# Reading a designed interface on a transcriptional repressor, change by change

The target is a transcriptional repressor, a protein that turns genes down; the sequence here may be only one of its domains. The binder is a minibinder of 81 residues.

Target sequence: MSSEDIKNKLTERGLKVTPQRMAILEAIYNLKNHPTAENIIDYIKKMHPNIATGTVYKVLGALVDNRLVKKVKTENDIMRYDGVMKSHHHLYCMESDVIKDYVDEELDELLQNYFEKKNLPGFKIEDIVLQVKGTFNK

Starting binder sequence: MEKELFSHGNTAYLLVFLPSKREGKKLFRRMKKVAKKYSKKYKIEMYGTPLKNGKWVVVVEVRSKDPEEGKRVAERILEEA

Nobody has measured binding here: the structures and the effects of every change are computed by a structure prediction model.

## The site and the starting interface

The site combines a helical face with the edge of a strand region. The helices offer A37, E38, D42, T53, G54, Y57, K58, G61 and D65. The strands offer K71, K73, D77, I78, M79 and Y81, and loops add T36 and N76. It is a mixed surface: Y57 and M79 are places for nonpolar contact, while acids (E38, D42, D65, D77) and lysines (K58, K71, K73) lie close by.

The starting binder meets the helices mostly with its first two strands. F6 rests against Y57 and K58, L15 against T53 and Y57, and F17 against T53, while H8 hydrogen-bonds to D65. On the strand side, the binder's E45 and E61 both form salt bridges with K71, Y47 sits between Y57 and M79, and the backbones of M46 and G48 hydrogen-bond to K73 and D77. From the binder's first helix, F28 and K32 reach D77.

Each step below starts from the running best, which is at first the starting design.

## Step 1: F to N at position 6, F to L at position 28

With both changes in place, predicted affinity is lower, and the running best stays. F6 covers Y57 and K58 with an aromatic ring; N6 touches G54 and K58 and loses Y57. L28 still contacts D77, as F28 does. H8 also loses its hydrogen bond to D65. A likely factor is that small, polar asparagine covers Y57 poorly, but the two changes cannot be separated here.

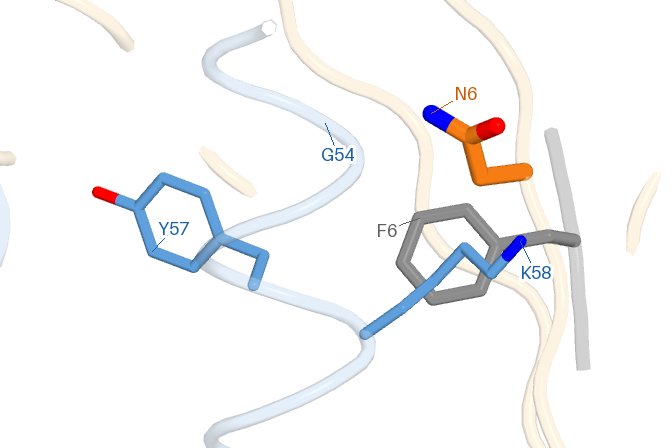
F6N, with the old side chain in gray, the new one in orange and target residues G54, Y57 and K58 in blue. In every panel, a dashed line is a polar contact in that particular model; the text counts only contacts that most of the models share.

## Step 2: L to R at position 15, E to Y at position 45

This pair is a much poorer predicted binder, so neither change is kept. In the running best, L15 lies against T53 and Y57, and E45 pairs with K71 while touching M79. With both replaced, the model no longer finds a dependable placement for the binder. Arginine puts a charge where a nonpolar side chain was, and tyrosine removes a negative charge facing a lysine. Either could plausibly hurt.

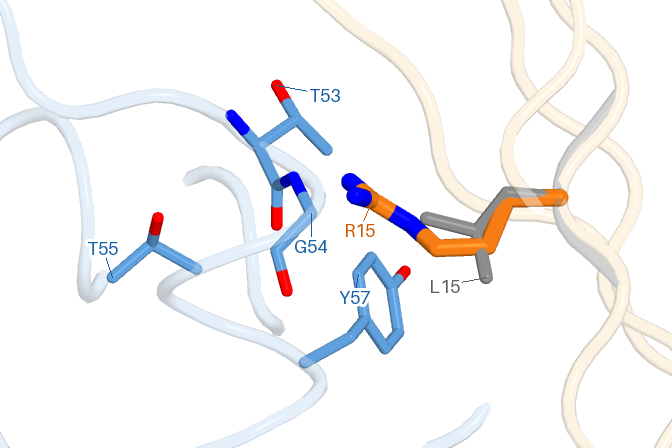
L15R, laid onto the earlier design's pose, with target residues T53, G54, T55 and Y57.

## Step 3: L to Q at position 15

Predicted affinity is again much lower, this time from one change, and L15 stays. Glutamine is close to leucine in size but polar, and the contacts with T53 and Y57 no longer appear in any reliable pose. The natural inference is that this spot needs a nonpolar side chain, not merely one of similar size.

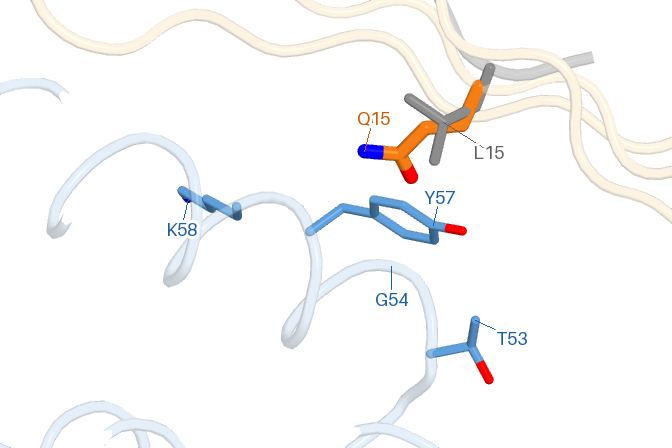
L15Q, with target residues T53, G54, Y57 and K58.

## Step 4: E to H at position 4, K to P at position 52

The double change is a poorer predicted binder and is not carried forward. E4 makes only a light contact with G54, and H4 makes none that lasts. K52 lies lightly near E38 and D42; P52 rests on D42, and T49 gains contact with A37. Proline lacks the positive charge that lysine holds near those two acids, which may account for part of the loss, though H4 could contribute too.

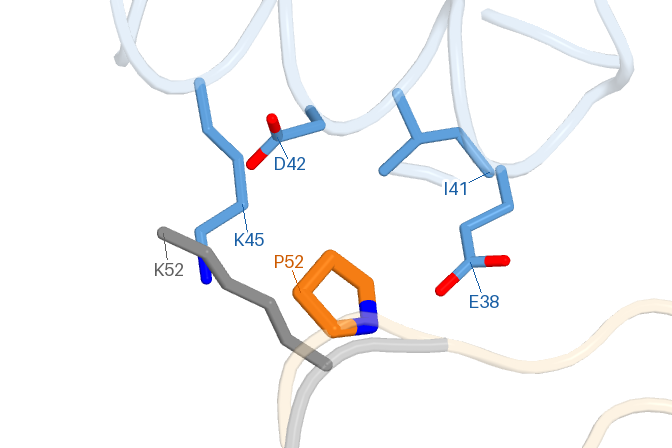
K52P, with target residues E38, I41, D42 and K45.

## Step 5: E to R at position 61

Reversing the charge here makes a much poorer predicted binder, and E61 is retained. E61 forms a salt bridge with the target's K71. R61 would set positive against positive, and the model loses its clear placement of the binder. Repulsion between like charges is the simplest reading.

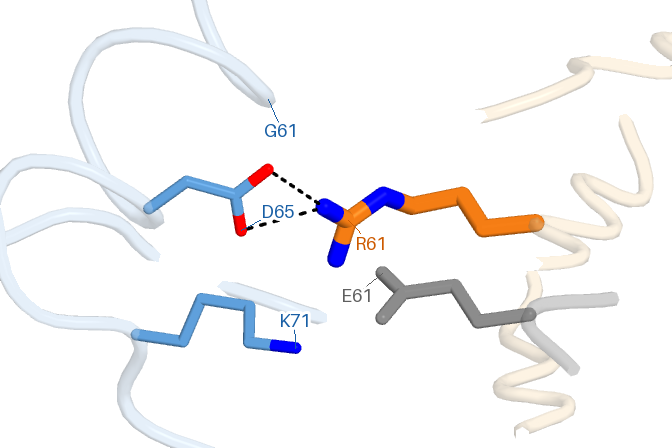
E61R, with target residues G61, D65 and K71.

## Step 6: Y to L at position 13

Predicted affinity is essentially unchanged, so the running best keeps Y13. Y13 only grazes G61, whereas L13 settles against Y57. Its neighbors shift: F6 trades Y57 for G54, H8 trades A62 for G61, and P50 leaves E38. The contact gained at Y57 by one side chain is lost by another, which may be why the total hardly moves.

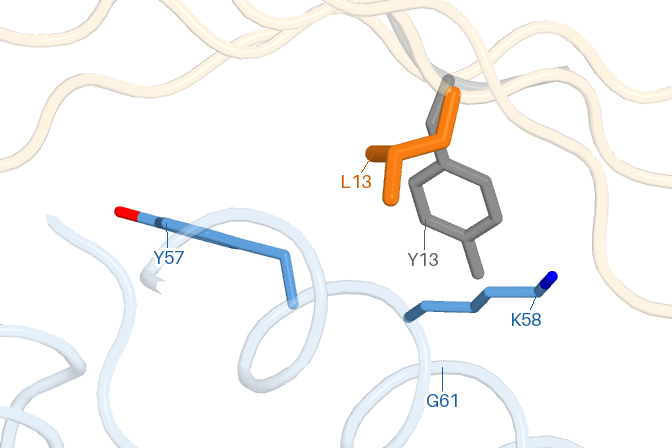
Y13L, with target residues Y57, K58 and G61.

## Step 7: F to N at position 6, K to W at position 52

Together these changes give a much lower predicted affinity, and both are dropped. F6 loses its ring beside Y57 and K58, and K52 loses its charge near E38 and D42. No trustworthy pose remains to show where N6 or W52 would go. Tryptophan is a bulky, uncharged neighbor for two acids, a plausible problem, but the pair does not say which change does more harm.

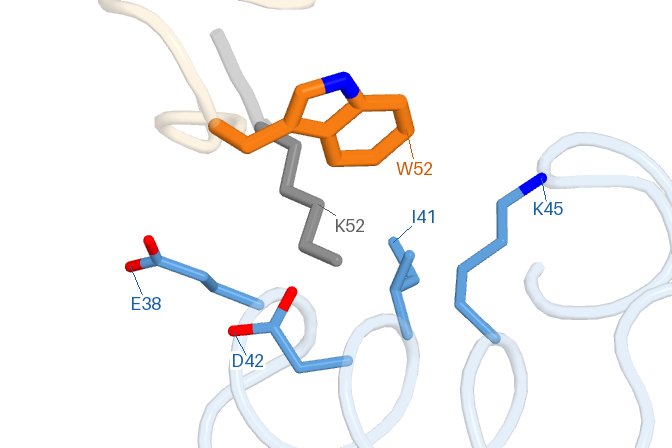
K52W, with target residues E38, I41, D42 and K45.

## Step 8: F to L at position 28, V to I at position 59

This version is a poorer predicted binder, and the running best stands. L28 still touches D77, and I59 still touches Y57, just as F28 and V59 do. The listed contacts therefore do not explain the drop. Leucine does lack phenylalanine's aromatic ring, but the blame cannot be assigned from this pair.

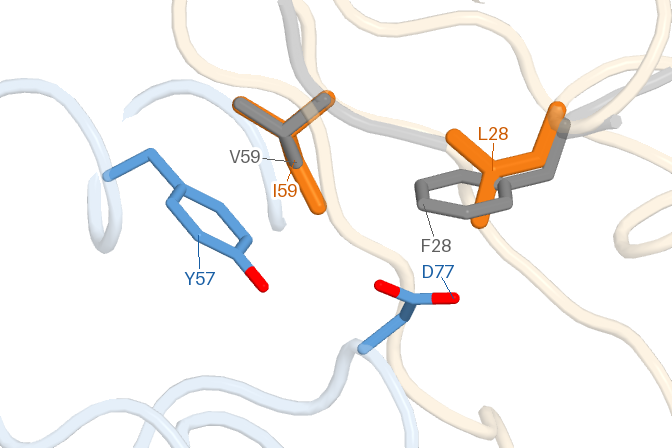
F28L and V59I, with target residues Y57 and D77.

## Step 9: E to T at position 4, F to Y at position 28

Predicted affinity falls, and neither change is kept. Y28 keeps the contact with D77 and adds a hydrogen bond to it, and the backbone of K52 gains one to E38. T4 has no stable contact where E4 lightly touches G54. On contacts alone the design looks no worse at position 28, so the result is unexplained.

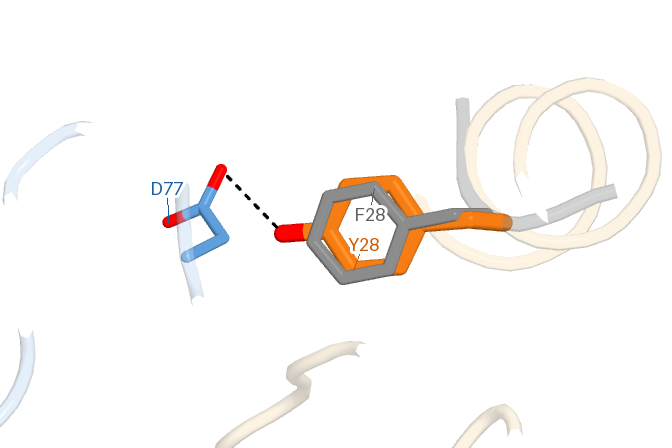
F28Y, with target residue D77.

## Step 10: Y to N at position 47

A single change, and a much poorer predicted binder: Y47 stays. Y47 spans Y57 and M79, linking the helical face to the strands. With N47 the model offers no settled arrangement. Asparagine is smaller and has no ring, so it probably cannot fill the space between those two residues.

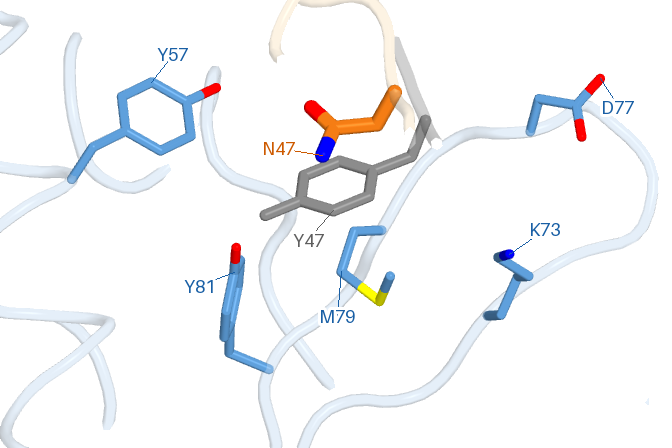
Y47N, with target residues Y57, K73, D77, M79 and Y81.

## Step 11: E to W at position 4, L to Y at position 51

The predicted affinity of this pair is much lower, and the running best is unchanged. E4 and L51 both sit at the margins of the interface, E4 near G54 and L51 near E38 and T53, each with only light contact. Both replacements are large and aromatic, and the binder's placement becomes uncertain. Excess bulk is a reasonable suspicion, with no way to tell which residue is responsible.

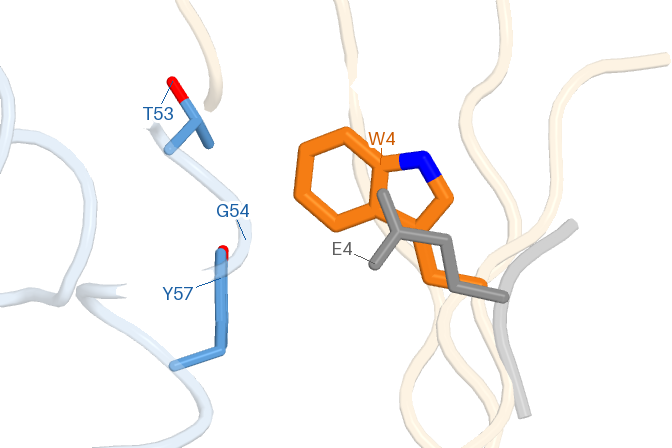
E4W, with target residues T53, G54 and Y57.

## Step 12: K to R at position 25, G to L at position 48

This pair is a better predicted binder, and both changes carry forward into a new running best. K25 has no lasting contact, while the side chain of R25 hydrogen-bonds to the backbone of N76 and forms a salt bridge with D77. L48 keeps the backbone hydrogen bonding to D77, extends it to M79, and adds side-chain contact with D77. H8 loses its hydrogen bond to D65 in exchange. New contact from two formerly quiet positions probably accounts for the gain, though its division between them is unknown.

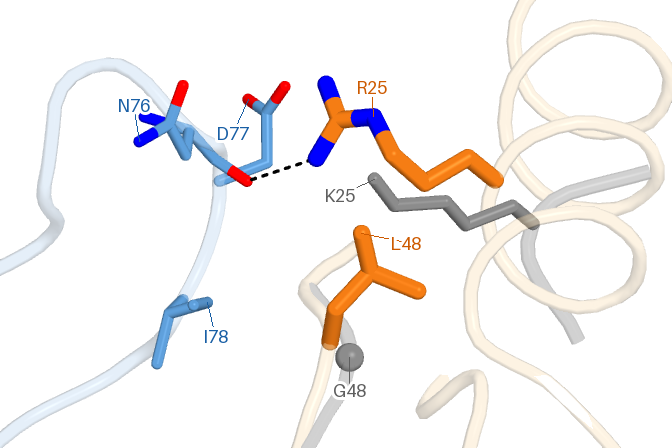
G48L and K25R, with target residues N76, D77 and I78.

## Step 13: M to Y at position 46, T to M at position 49

On the new background, this combination has a much lower predicted affinity and is set aside. Y46 preserves the backbone hydrogen bond to K73. M49 gives up T49's hydrogen bond to Y57 and lies against A37, E38 and Y57 instead. Placing a nonpolar side chain beside the charged E38 may be unfavorable, but the contacts leave the size of the fall largely unexplained.

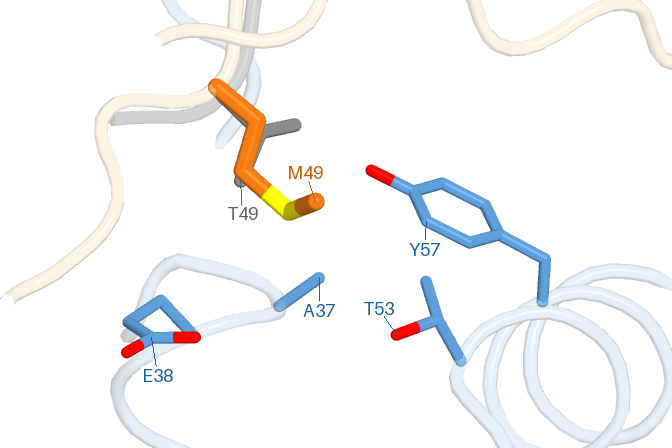
T49M, with target residues A37, E38, T53 and Y57.

## Step 14: F to L at position 28

Tested alone, this change makes a much poorer predicted binder, and F28 remains. L28 still reaches D77, but L48 loses its contact with D77 and P50 loses I78. Leucine is smaller and not aromatic, so it may support this region less well.

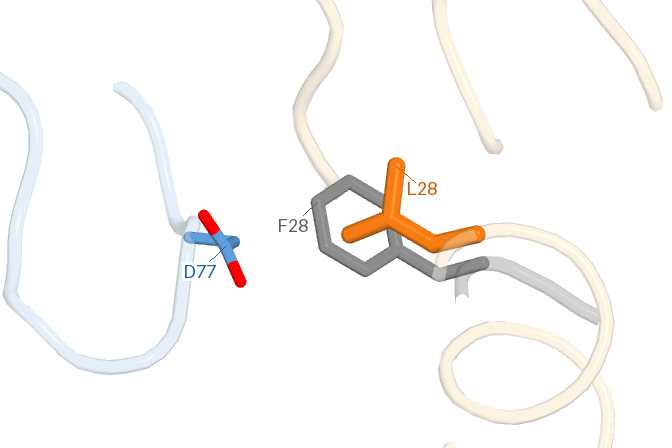
F28L, with target residue D77.

## Step 15: F to Y at position 28

Here predicted affinity is higher, and Y28 joins the running best. It keeps F28's contact with D77 and adds hydrogen bonds to K73 and D77. Tyrosine retains the ring and supplies a hydroxyl group, which suits a charged patch. The same change accompanied a lower prediction in step 9, but there it came with E4T and on an earlier background, so either could explain the difference.

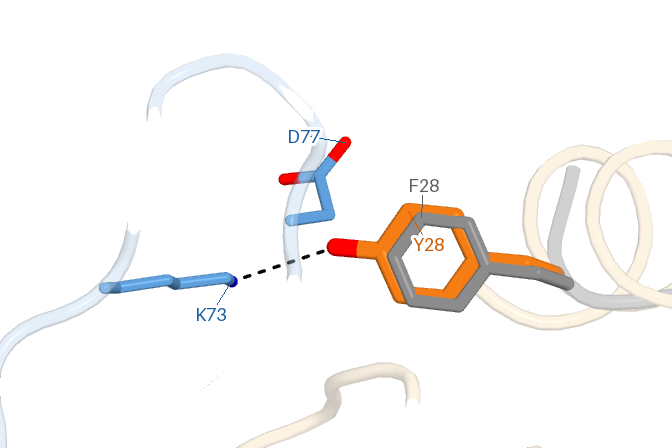
F28Y, with target residues K73 and D77.

## Step 16: H to D at position 8, Y to W at position 13

The two together are a better predicted binder and become part of the running best. D8 stays against K58, where H8 was, now with a negative charge facing a positive one. W13 keeps Y13's contact with Y57 and adds K58, and F6 regains Y57. In return, T49 loses its hydrogen bond to Y57, and K52 loses its contacts with E38. Opposite charge at position 8 and a larger ring at position 13 both fit the gain, but it belongs to the pair.

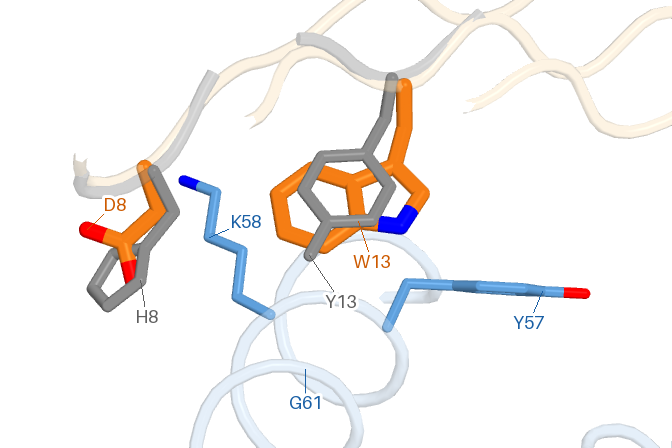
Y13W and H8D, with target residues Y57, K58 and G61.

## Step 17: W to M at position 56, V to M at position 57

Predicted affinity stays about level, so the running best is kept. W56 touches I78, and M56 does not; V57 makes no steady contact, and M57 reaches Y57. T49 regains its hydrogen bond to Y57, while K52 leaves D42. Gains and losses seem to offset one another.

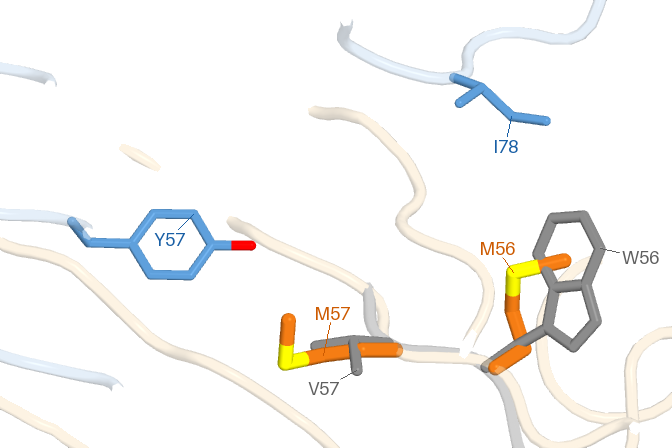
W56M and V57M, with target residues Y57 and I78.

## Step 18: M to Y at position 46, W to V at position 56

Again there is no real difference in predicted affinity, and neither change is adopted. Y46 keeps the backbone hydrogen bond to K73, as one might expect when the side chain is not what makes it. V56 loses contact with I78, T49 regains its bond to Y57, and K52 leaves D42. In this pairing, both replacements appear tolerable.

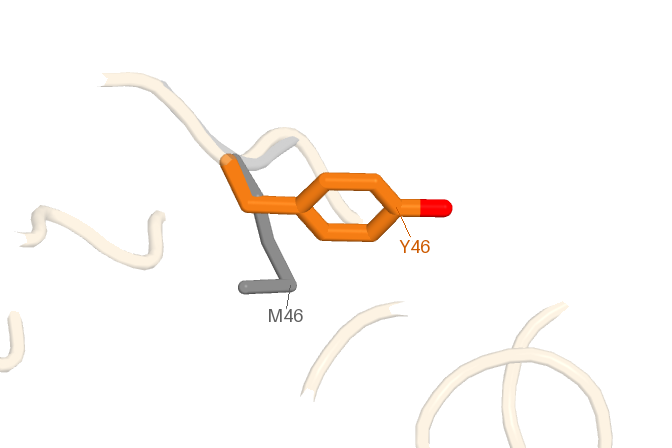
M46Y, with no target residue close enough to be drawn.

## Step 19: E to Q at position 61, R to N at position 63

This pair is a much poorer predicted binder, leaving the running best as it was. E61 forms a salt bridge with K71, and R63 forms one with D65. Glutamine and asparagine are both uncharged, so neither salt bridge can form, and the binder's placement becomes unclear. Losing the charges is the likely cause, though their shares cannot be separated.

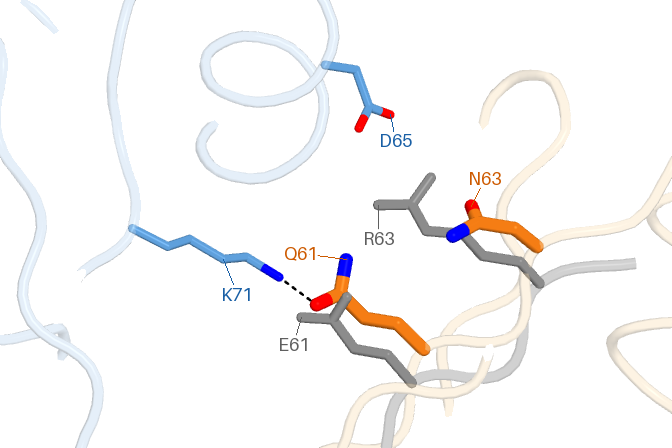
E61Q and R63N, with target residues D65 and K71.

## The overall best

The best design is the one reached at step 16. It carries H8D, Y13W, K25R, F28Y and G48L, and is a much better predicted binder than the starting design.

Final binder sequence: MEKELFSDGNTAWLLVFLPSKREGRKLYRRMKKVAKKYSKKYKIEMYLTPLKNGKWVVVVEVRSKDPEEGKRVAERILEEA

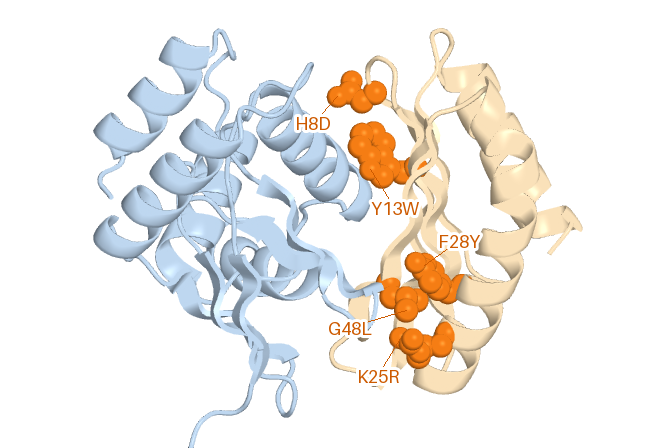
The whole final complex, with the target in pale blue, the binder in pale orange and the side chains that differ from the start as orange spheres.

## What this target wants from a binder

The predictions favor a nonpolar and aromatic cover over Y57. L15 is the clearest case: glutamine alone does badly, and arginine does badly in a pair. Y47, between Y57 and M79, should stay large and aromatic rather than become asparagine. F6 seems worth keeping, since both pairs containing asparagine there fall. Position 13 tolerates leucine, and tryptophan appears in an improving pair.

Around the lysines, they favor negative charge. E61, facing K71, does not tolerate arginine, and glutamine fails alongside R63N. E45 faces the same lysine, but its only replacement was tested together with L15R. D8 beside K58 fits the pattern, again with shared credit.

Near D77, position 28 favors an aromatic ring, with tyrosine best on the later background; leucine falls every time, including alone. R25 and L48 add contacts nearby, as a pair. R63 opposite D65 and K52 near D42 suggest positive charge by the acids, but neither was tested alone.

What to avoid is polar or charged replacement at L15, reversed charge at E61, and loss of the ring at Y47 or position 28. Changes at E4 and T49M also deserve caution, although they appear only in pairs that fall. Positions 46 and 56 look more forgiving: M46Y with W56V, and W56M with V57M, leave the prediction about level.